Student: Which surface of the target does the binder cover?

Tutor: A mostly helical face of an HTH hxlR-type domain-containing protein from the Terrabacteria group. The binder is a nanobody. Every structure and outcome here is a computed view of the interface, not a laboratory measurement.

Student: The target sequence is: MADRHTRVTVNGTSSQEGDCEPDSNVCGLRDVLDRIGDTWSVLVIIQLRLHGRRRFGQLLRSVEGISQRMLTVTLRRLQRDGLISRTVLDTSPPQVEYALTGTGESLTVVLRQLVDWATDNRESIAAARRRWDRGADTPTHSL

The starting nanobody is: QVQLQESGGGLVQAGGSLRLSCAASGNFNDDYGTGWYRQAPGKEREFVAAIKGDGRTKYADSVKGRFTISRDNAKNTVYLQMNSLKPEDTAVYYCASGLGFYWGQGTQVTVSS

A model of the two together, with the target as the first chain:
Amino acid sequence: MADRHTRVTVNGTSSQEGDCEPDSNVCGLRDVLDRIGDTWSVLVIIQLRLHGRRRFGQLLRSVEGISQRMLTVTLRRLQRDGLISRTVLDTSPPQVEYALTGTGESLTVVLRQLVDWATDNRESIAAARRRWDRGADTPTHSL
Amino acid sequence: QVQLQESGGGLVQAGGSLRLSCAASGNFNDDYGTGWYRQAPGKEREFVAAIKGDGRTKYADSVKGRFTISRDNAKNTVYLQMNSLKPEDTAVYYCASGLGFYWGQGTQVTVSS
Repeated sequence: MADRHTRVTVNGTSSQEGDCEPDSNVCGLRDVLDRIGDTWSVLVIIQLRLHGRRRFGQLLRSVEGISQRMLTVTLRRLQRDGLISRTVLDTSPPQVEYALTGTGESLTVVLRQLVDWATDNRESIAAARRRWDRGADTPTHSL
Repeated sequence: QVQLQESGGGLVQAGGSLRLSCAASGNFNDDYGTGWYRQAPGKEREFVAAIKGDGRTKYADSVKGRFTISRDNAKNTVYLQMNSLKPEDTAVYYCASGLGFYWGQGTQVTVSS
């Protein structure tokens, strides 16, 4: 869901939920954040980065745990955002392949930086979680 | 950054065995999983096997029953035991981690008929 409350444009956009100006930098940023925060979208993007062109069945087998319905929804969203392309091959029978677009490939650079950050901070995050969980077993504050 | 180093490649006769190692530098041991890929000259890189952070494994159909992937967390090392090797297994083998963003330099496996 797009967050209309964060829209800040020269056009004076509304902060109301559910309405986003097509040319708003805030809405565009929110859409990108929604994609990198969506596990299925990220996993599909990674498979296409790793293997190049893939058919639906190949992706369904490669992305562990995804259902056919969820893969369909995910591919449609990624295609709508221009991050992947869908190509019907002139074969008999016809085959459909998916691939990253240039925009999709450029997003993988950002994803690499996020993976690097997560890797560098893995132990710090784990330690913080353990400390929190020990406090949750003996809560002494109202936060 | 995370560095991955493969070792254990070499020349082996068909029917033989090799064990490949993928050692990760630093304190790297992630939930993303570690996988093995291979590439023969003139061919696309193909998936071989992967082991997830929770221990679940996955294999390409072409290697099921012959190859076994395992992990030693204390050594930050993932192993690929390759048995009943065939000439078709000849390739450079790469390990990858970090959602496919971290790759080793590769190790050559050659299976003679």

How do they meet?

Tutor: Numbering is sequential along each chain, with no antibody scheme. The binder's CDR3 loop lies against target helices around I46 and V115, CDR1 reaches target T119 and R122, and CDR2 faces target E64. Each design edits the best binder so far, the parent.

Student: Is L99W, in CDR3, likely to strengthen binding?

Tutor: No, it is predicted to weaken it. Binder L99 rests against target I46, and with tryptophan no reliable binding arrangement emerges. The larger ring may not fit.

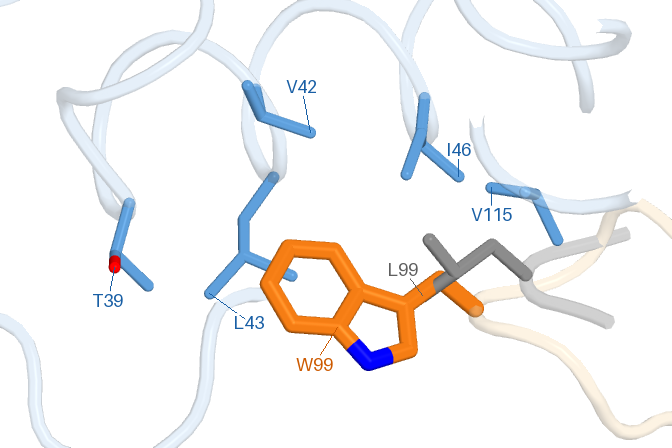
L99W beside target I46 and V115, with the old side chain gray, the new one orange and target residues blue. In every panel, a dashed line is a polar contact in that particular model; only those that persist from model to model count as bonds in the text.

Student: Does K58R, in CDR2, raise, lower or preserve binding?

Tutor: It roughly preserves predicted binding, so the parent stays. Lysine grazes target R61, and arginine only brushes R61 and S62.

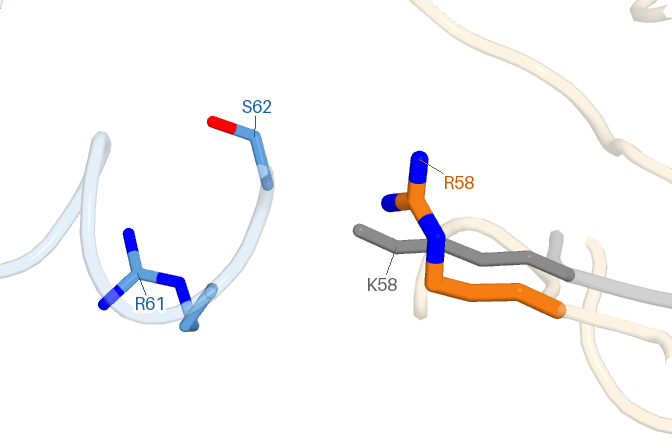
K58R beside target R61 and S62.

Student: How does G55D, also in CDR2, look?

Tutor: Unremarkable, with modelled binding about unchanged. Neither residue keeps a contact with the target, so the added charge has no evident partner.

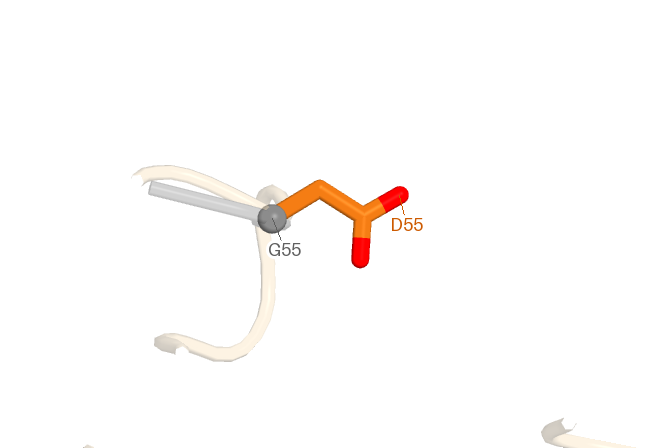
G55D, with no target residue near enough to draw.

Student: How would D31Y, in CDR1, change the interaction?

Tutor: It is expected to weaken it greatly. Binder D31 only skims target R122, yet the tyrosine design cannot be placed confidently. Losing a negative charge near arginine might matter, but so faint a contact hardly explains the drop.

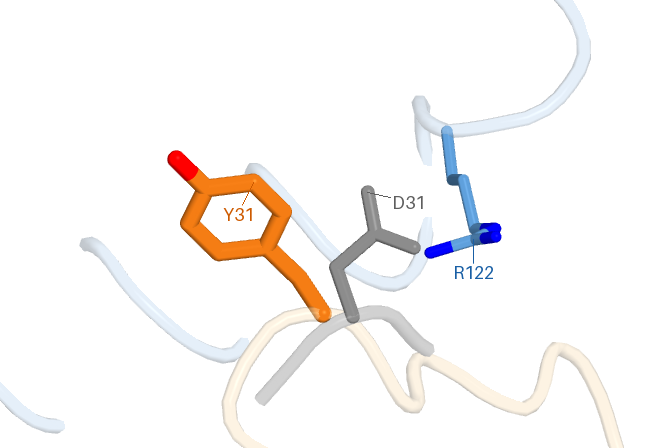
D31Y overlaid on the parent's pose, near target R122.

Student: Do R56M in CDR2, with G100A and F101R in CDR3, bring stronger binding than the parent's?

Tutor: No, predicted binding weakens sharply, leaving no dependable pose. In the parent, R56 forms a salt bridge with target E64, the G100 backbone hydrogen-bonds to target R49, and F101 nestles among target I46, R49, T108, L111, R112 and V115. Arginine seems ill suited to that greasy, positively bordered pocket, though the three effects cannot be separated.

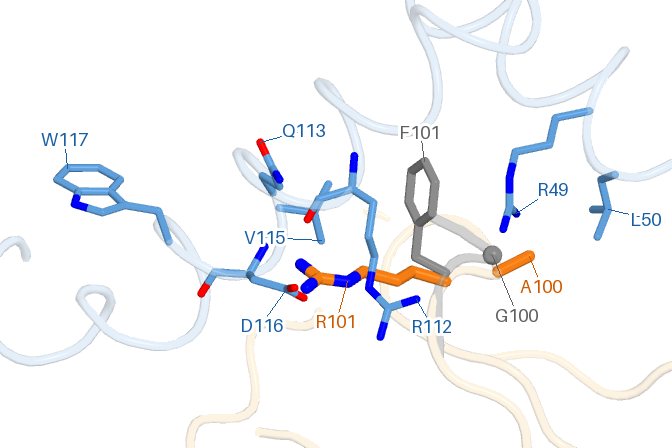
F101R and G100A overlaid on the parent's pose, near target R49, R112 and V115.

Student: Are N29F, G53S and G100L, one in each CDR, likely to strengthen binding?

Tutor: Yes, the predicted gain is large, and this becomes the parent. Binder L100 now lies against target I46, while L99 loses that contact. Binder position 29 trades a backbone hydrogen bond to target R122 for packing against it, and position 53 makes no lasting contact either way. Leucine offers nonpolar surface that glycine lacks, but this design alone cannot assign credit.

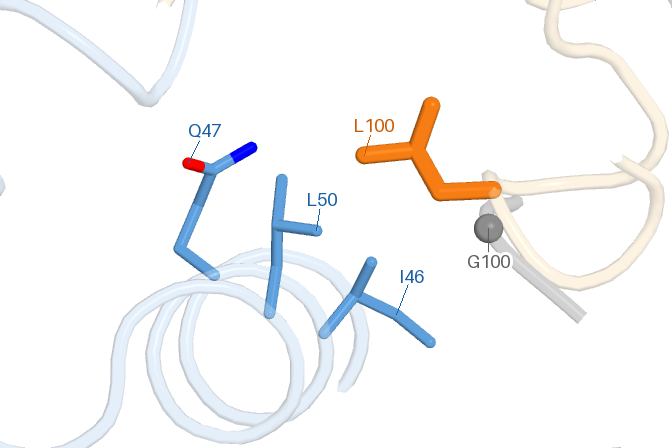
G100L beside target I46, Q47 and L50.

Student: On this parent, does K58R raise, lower or preserve binding?

Tutor: It raises predicted binding and is carried forward. Here lysine lightly touches target R61, S62 and E64, whereas arginine settles against E64. Its broad, positive tip may suit that acidic residue. Since the same edit is neutral in the starting design, the benefit seems to depend on how the surrounding binder sits.

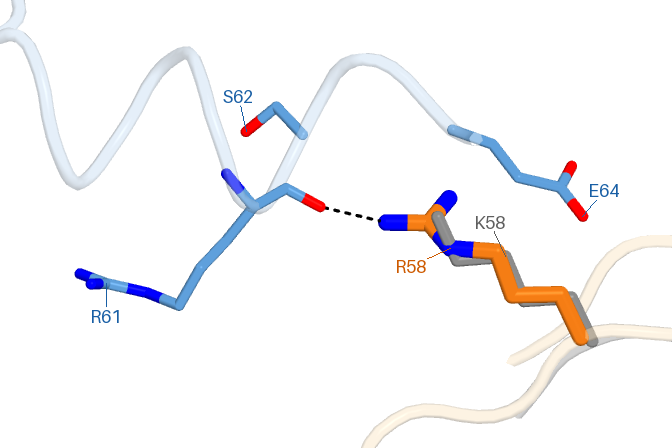
K58R beside target R61, S62 and E64.

Student: How does F101L look for binding?

Tutor: Poor; computed binding deteriorates badly. Leucine keeps target I46, L111, R112 and V115 and adds a backbone hydrogen bond to R112, but misses R49 and T108. Two other contacts of this parent also go: binder L99 against target V115, and the L100 backbone bond to target R49. Leucine probably underfills the pocket.

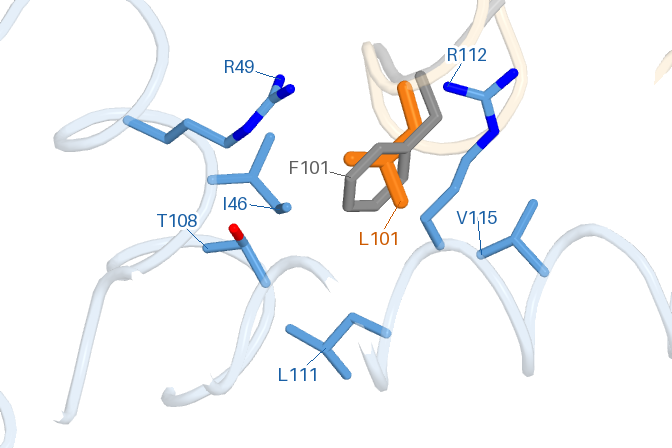
F101L among target I46, R49, T108 and V115.

Student: How would reverting position 100, with L100G, change the interaction?

Tutor: It would weaken it greatly, by prediction. Glycine keeps the backbone bond to target R49 but loses the packing against I46, and binder L99 leaves target V115. This isolates the leucine, suggesting that it supplies much of the earlier triple edit's gain.

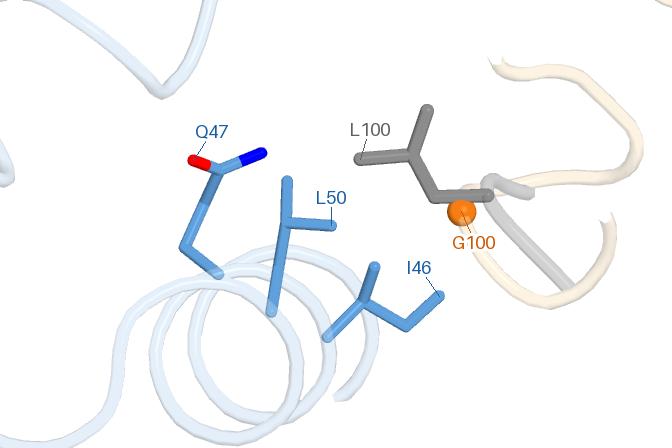
L100G beside target I46, Q47 and L50.

Student: Does F101G bring stronger binding than the parent's?

Tutor: No, predicted binding falls steeply, and the binder's placement becomes uncertain. Glycine has no side chain, so it presumably leaves the ring's pocket empty and may loosen CDR3.

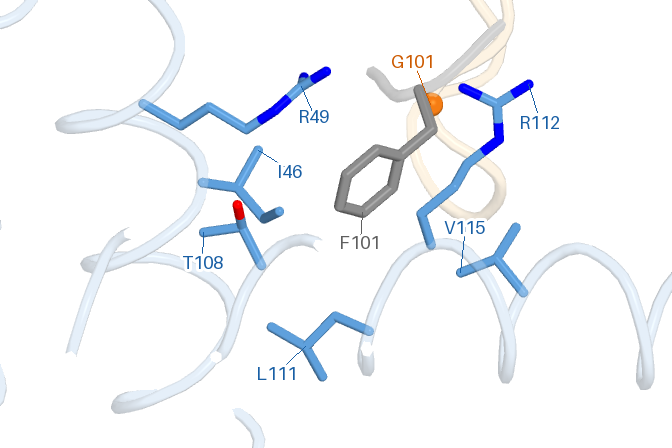
F101G overlaid on the parent's pose, among target I46, L111 and V115.

Student: Is F29D likely to strengthen binding?

Tutor: No, it is predicted to be about neutral, and the parent stays. In this parent F29 has no stable target contact, and aspartate merely grazes target R122. Some contacts disappear elsewhere, including binder K52's salt bridge to target E64, without evident cost. The ring at 29 appears dispensable.

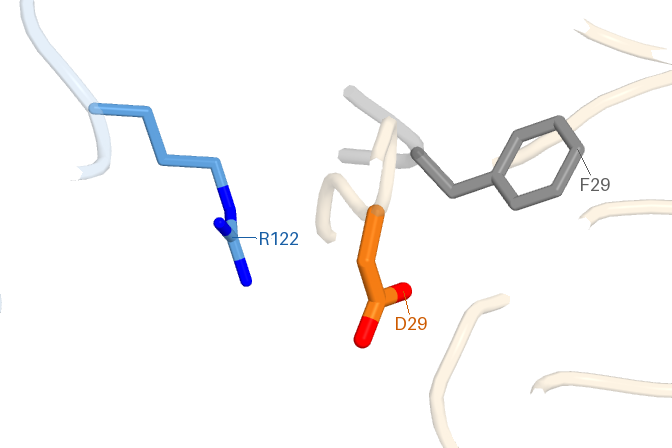
F29D beside target R122.

Student: Does F101I raise, lower or preserve binding?

Tutor: It lowers expected binding by a wide margin. Isoleucine holds target I46, R112 and V115 but loses R49, T108 and L111, and binder L99, L100 and Y102 each lose a contact. A branched aliphatic chain seems a poor substitute for a flat ring.

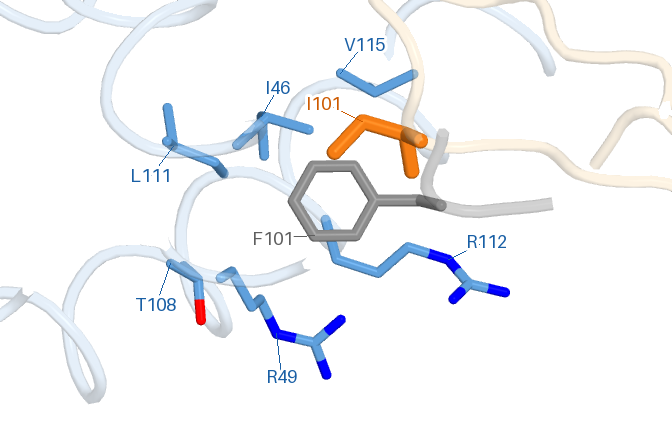
F101I among target I46, R49, T108 and L111.

Student: How do F29M, K52G and Y102D look together?

Tutor: Poor; modelled binding is far weaker, and the binder shifts. In CDR3, Y102 lies against target R112, V115 and T119 and hydrogen-bonds to D116 and T119, while aspartate only brushes target R49 and L50. Binder G52 loses the bridge to target E64, M29 gains packing against target R122, and L100 loses its contacts. Aspartate might be repelled by target D116, but no single edit can take the blame.

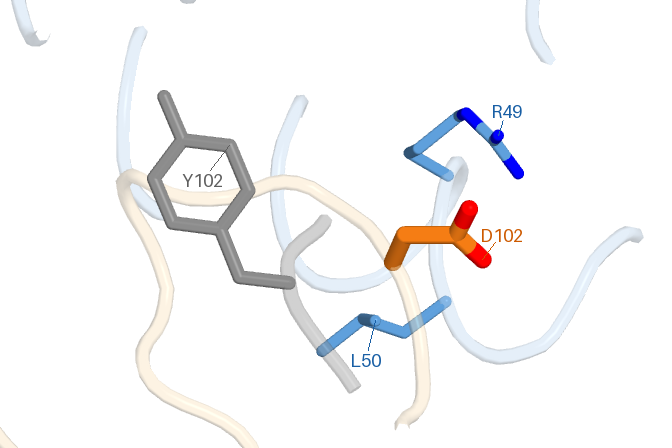
Y102D near target R49 and L50, with the parent overlaid on this design's pose.

Student: How would F28Y and F29L in CDR1, with L99K, change the interaction?

Tutor: They are predicted to weaken it severely, with no trustworthy pose. In the parent, F28 meets target T119, F29 has no steady partner, and L99 meets target V115. Putting charged lysine against that nonpolar surface is one plausible cause.

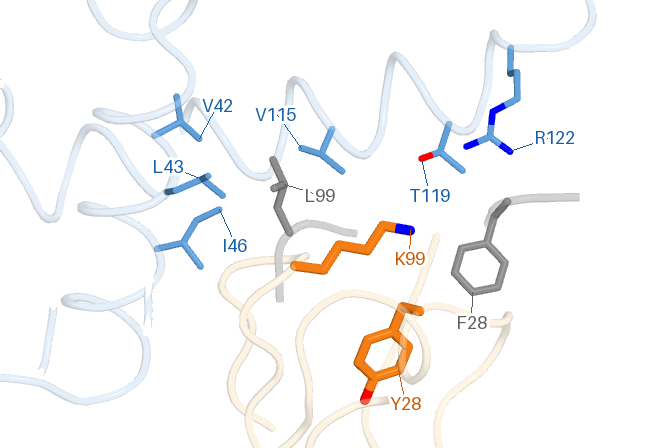
L99K and F28Y near target I46, V115 and T119.

Student: Does F28Y alone bring stronger binding than the parent's?

Tutor: No; computed binding roughly matches it, and the edit is not kept. Tyrosine gives up the contact with target T119 at little apparent cost. That points to L99K, F29L or the combination in the previous design.

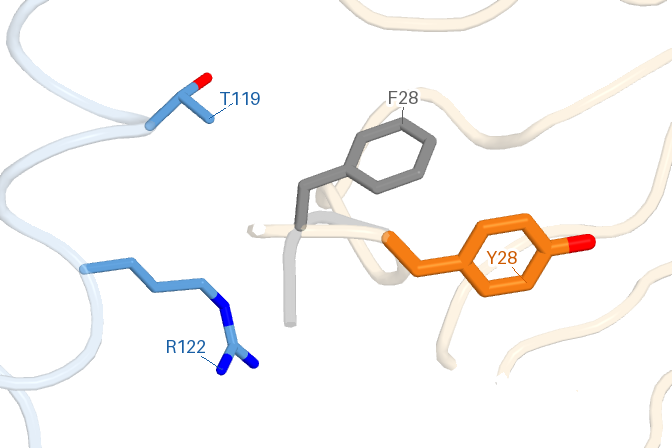
F28Y beside target T119 and R122.

Student: Is F101M likely to strengthen binding?

Tutor: No, a large loss is predicted. Like leucine, methionine retains target I46, L111, R112 and V115 and gains a backbone bond to R112, but misses R49 and T108. Binder L100 again loses its bond to target R49. A flexible hydrophobic chain apparently cannot reproduce the ring's shape.

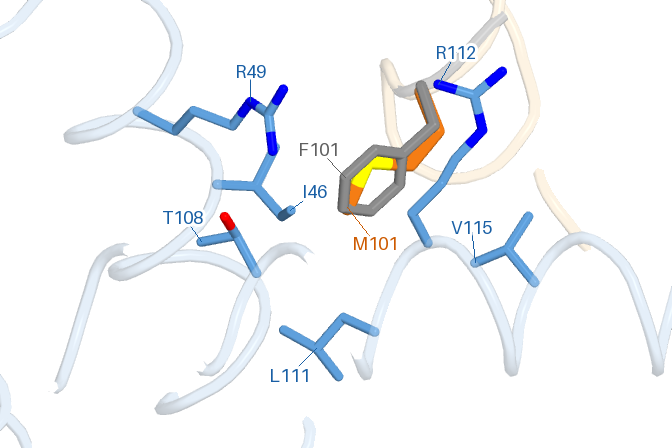
F101M among target I46, R49, T108 and R112.

Student: Do K52G, R58E and Y102H raise, lower or preserve binding?

Tutor: They lower predicted binding drastically, and no convincing arrangement remains. Binder K52 and R58 both meet target E64, so the edits remove two positive partners and bring in a like charge. Histidine may also fail to reach tyrosine's hydrogen-bond partners. Any of these could contribute.

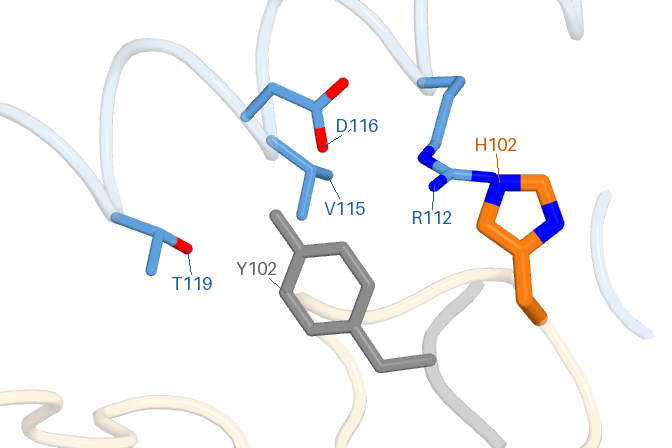
Y102H overlaid on the parent's pose, near target R112, V115, D116 and T119.

Student: How does Y102V look for binding?

Tutor: Poor; expected binding deteriorates greatly. Valine only skims target R49, L50 and R112, losing tyrosine's packing and its hydrogen bonds to target D116 and T119. A new bond from binder N27 to target E123 does not compensate. The ring, its hydroxyl or both probably matter.

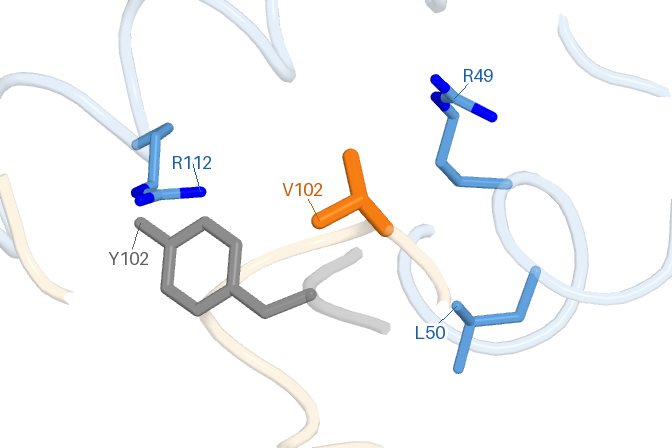
Y102V near target R49, L50 and R112, with the parent overlaid on this design's pose.

Student: Which design is best overall?

Tutor: The one carrying N29F, G53S, K58R and G100L. It is predicted to bind far better than the start, with a confidently modelled interface. Its sequence is: QVQLQESGGGLVQAGGSLRLSCAASGNFFDDYGTGWYRQAPGKEREFVAAIKSDGRTRYADSVKGRFTISRDNAKNTVYLQMNSLKPEDTAVYYCASGLLFYWGQGTQVTVSS

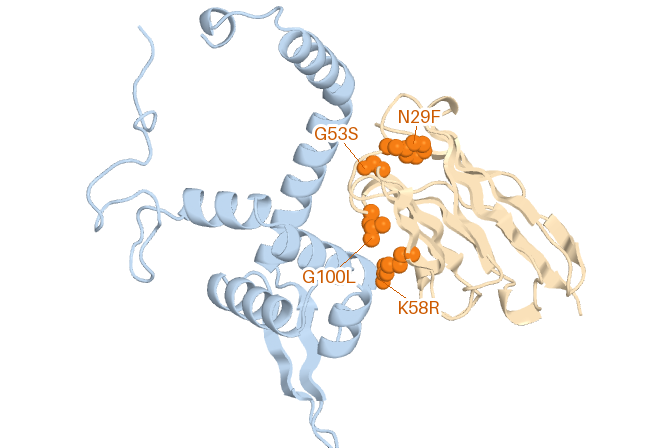
The final complex, with the target pale blue, the binder pale orange and side chains that differ from the start as orange spheres.

Student: What does this target want from a binder?

Tutor: The predictions favor a CDR3 that fits the helical face closely: leucine at 100 against target I46, phenylalanine at 101 filling the pocket out to target R49 and T108, and tyrosine at 102 combining packing with hydrogen bonds to target D116 and T119. Around that core, the best design has L99 against target V115, and positive K52 and R58 facing target E64.

Binder positions 28, 29 and 55 tolerate the single edits tried. The predictions argue against tyrosine at 31, tryptophan at 99, glycine at 100, valine at 102, and replacing the ring at 101, even with a hydrophobic chain.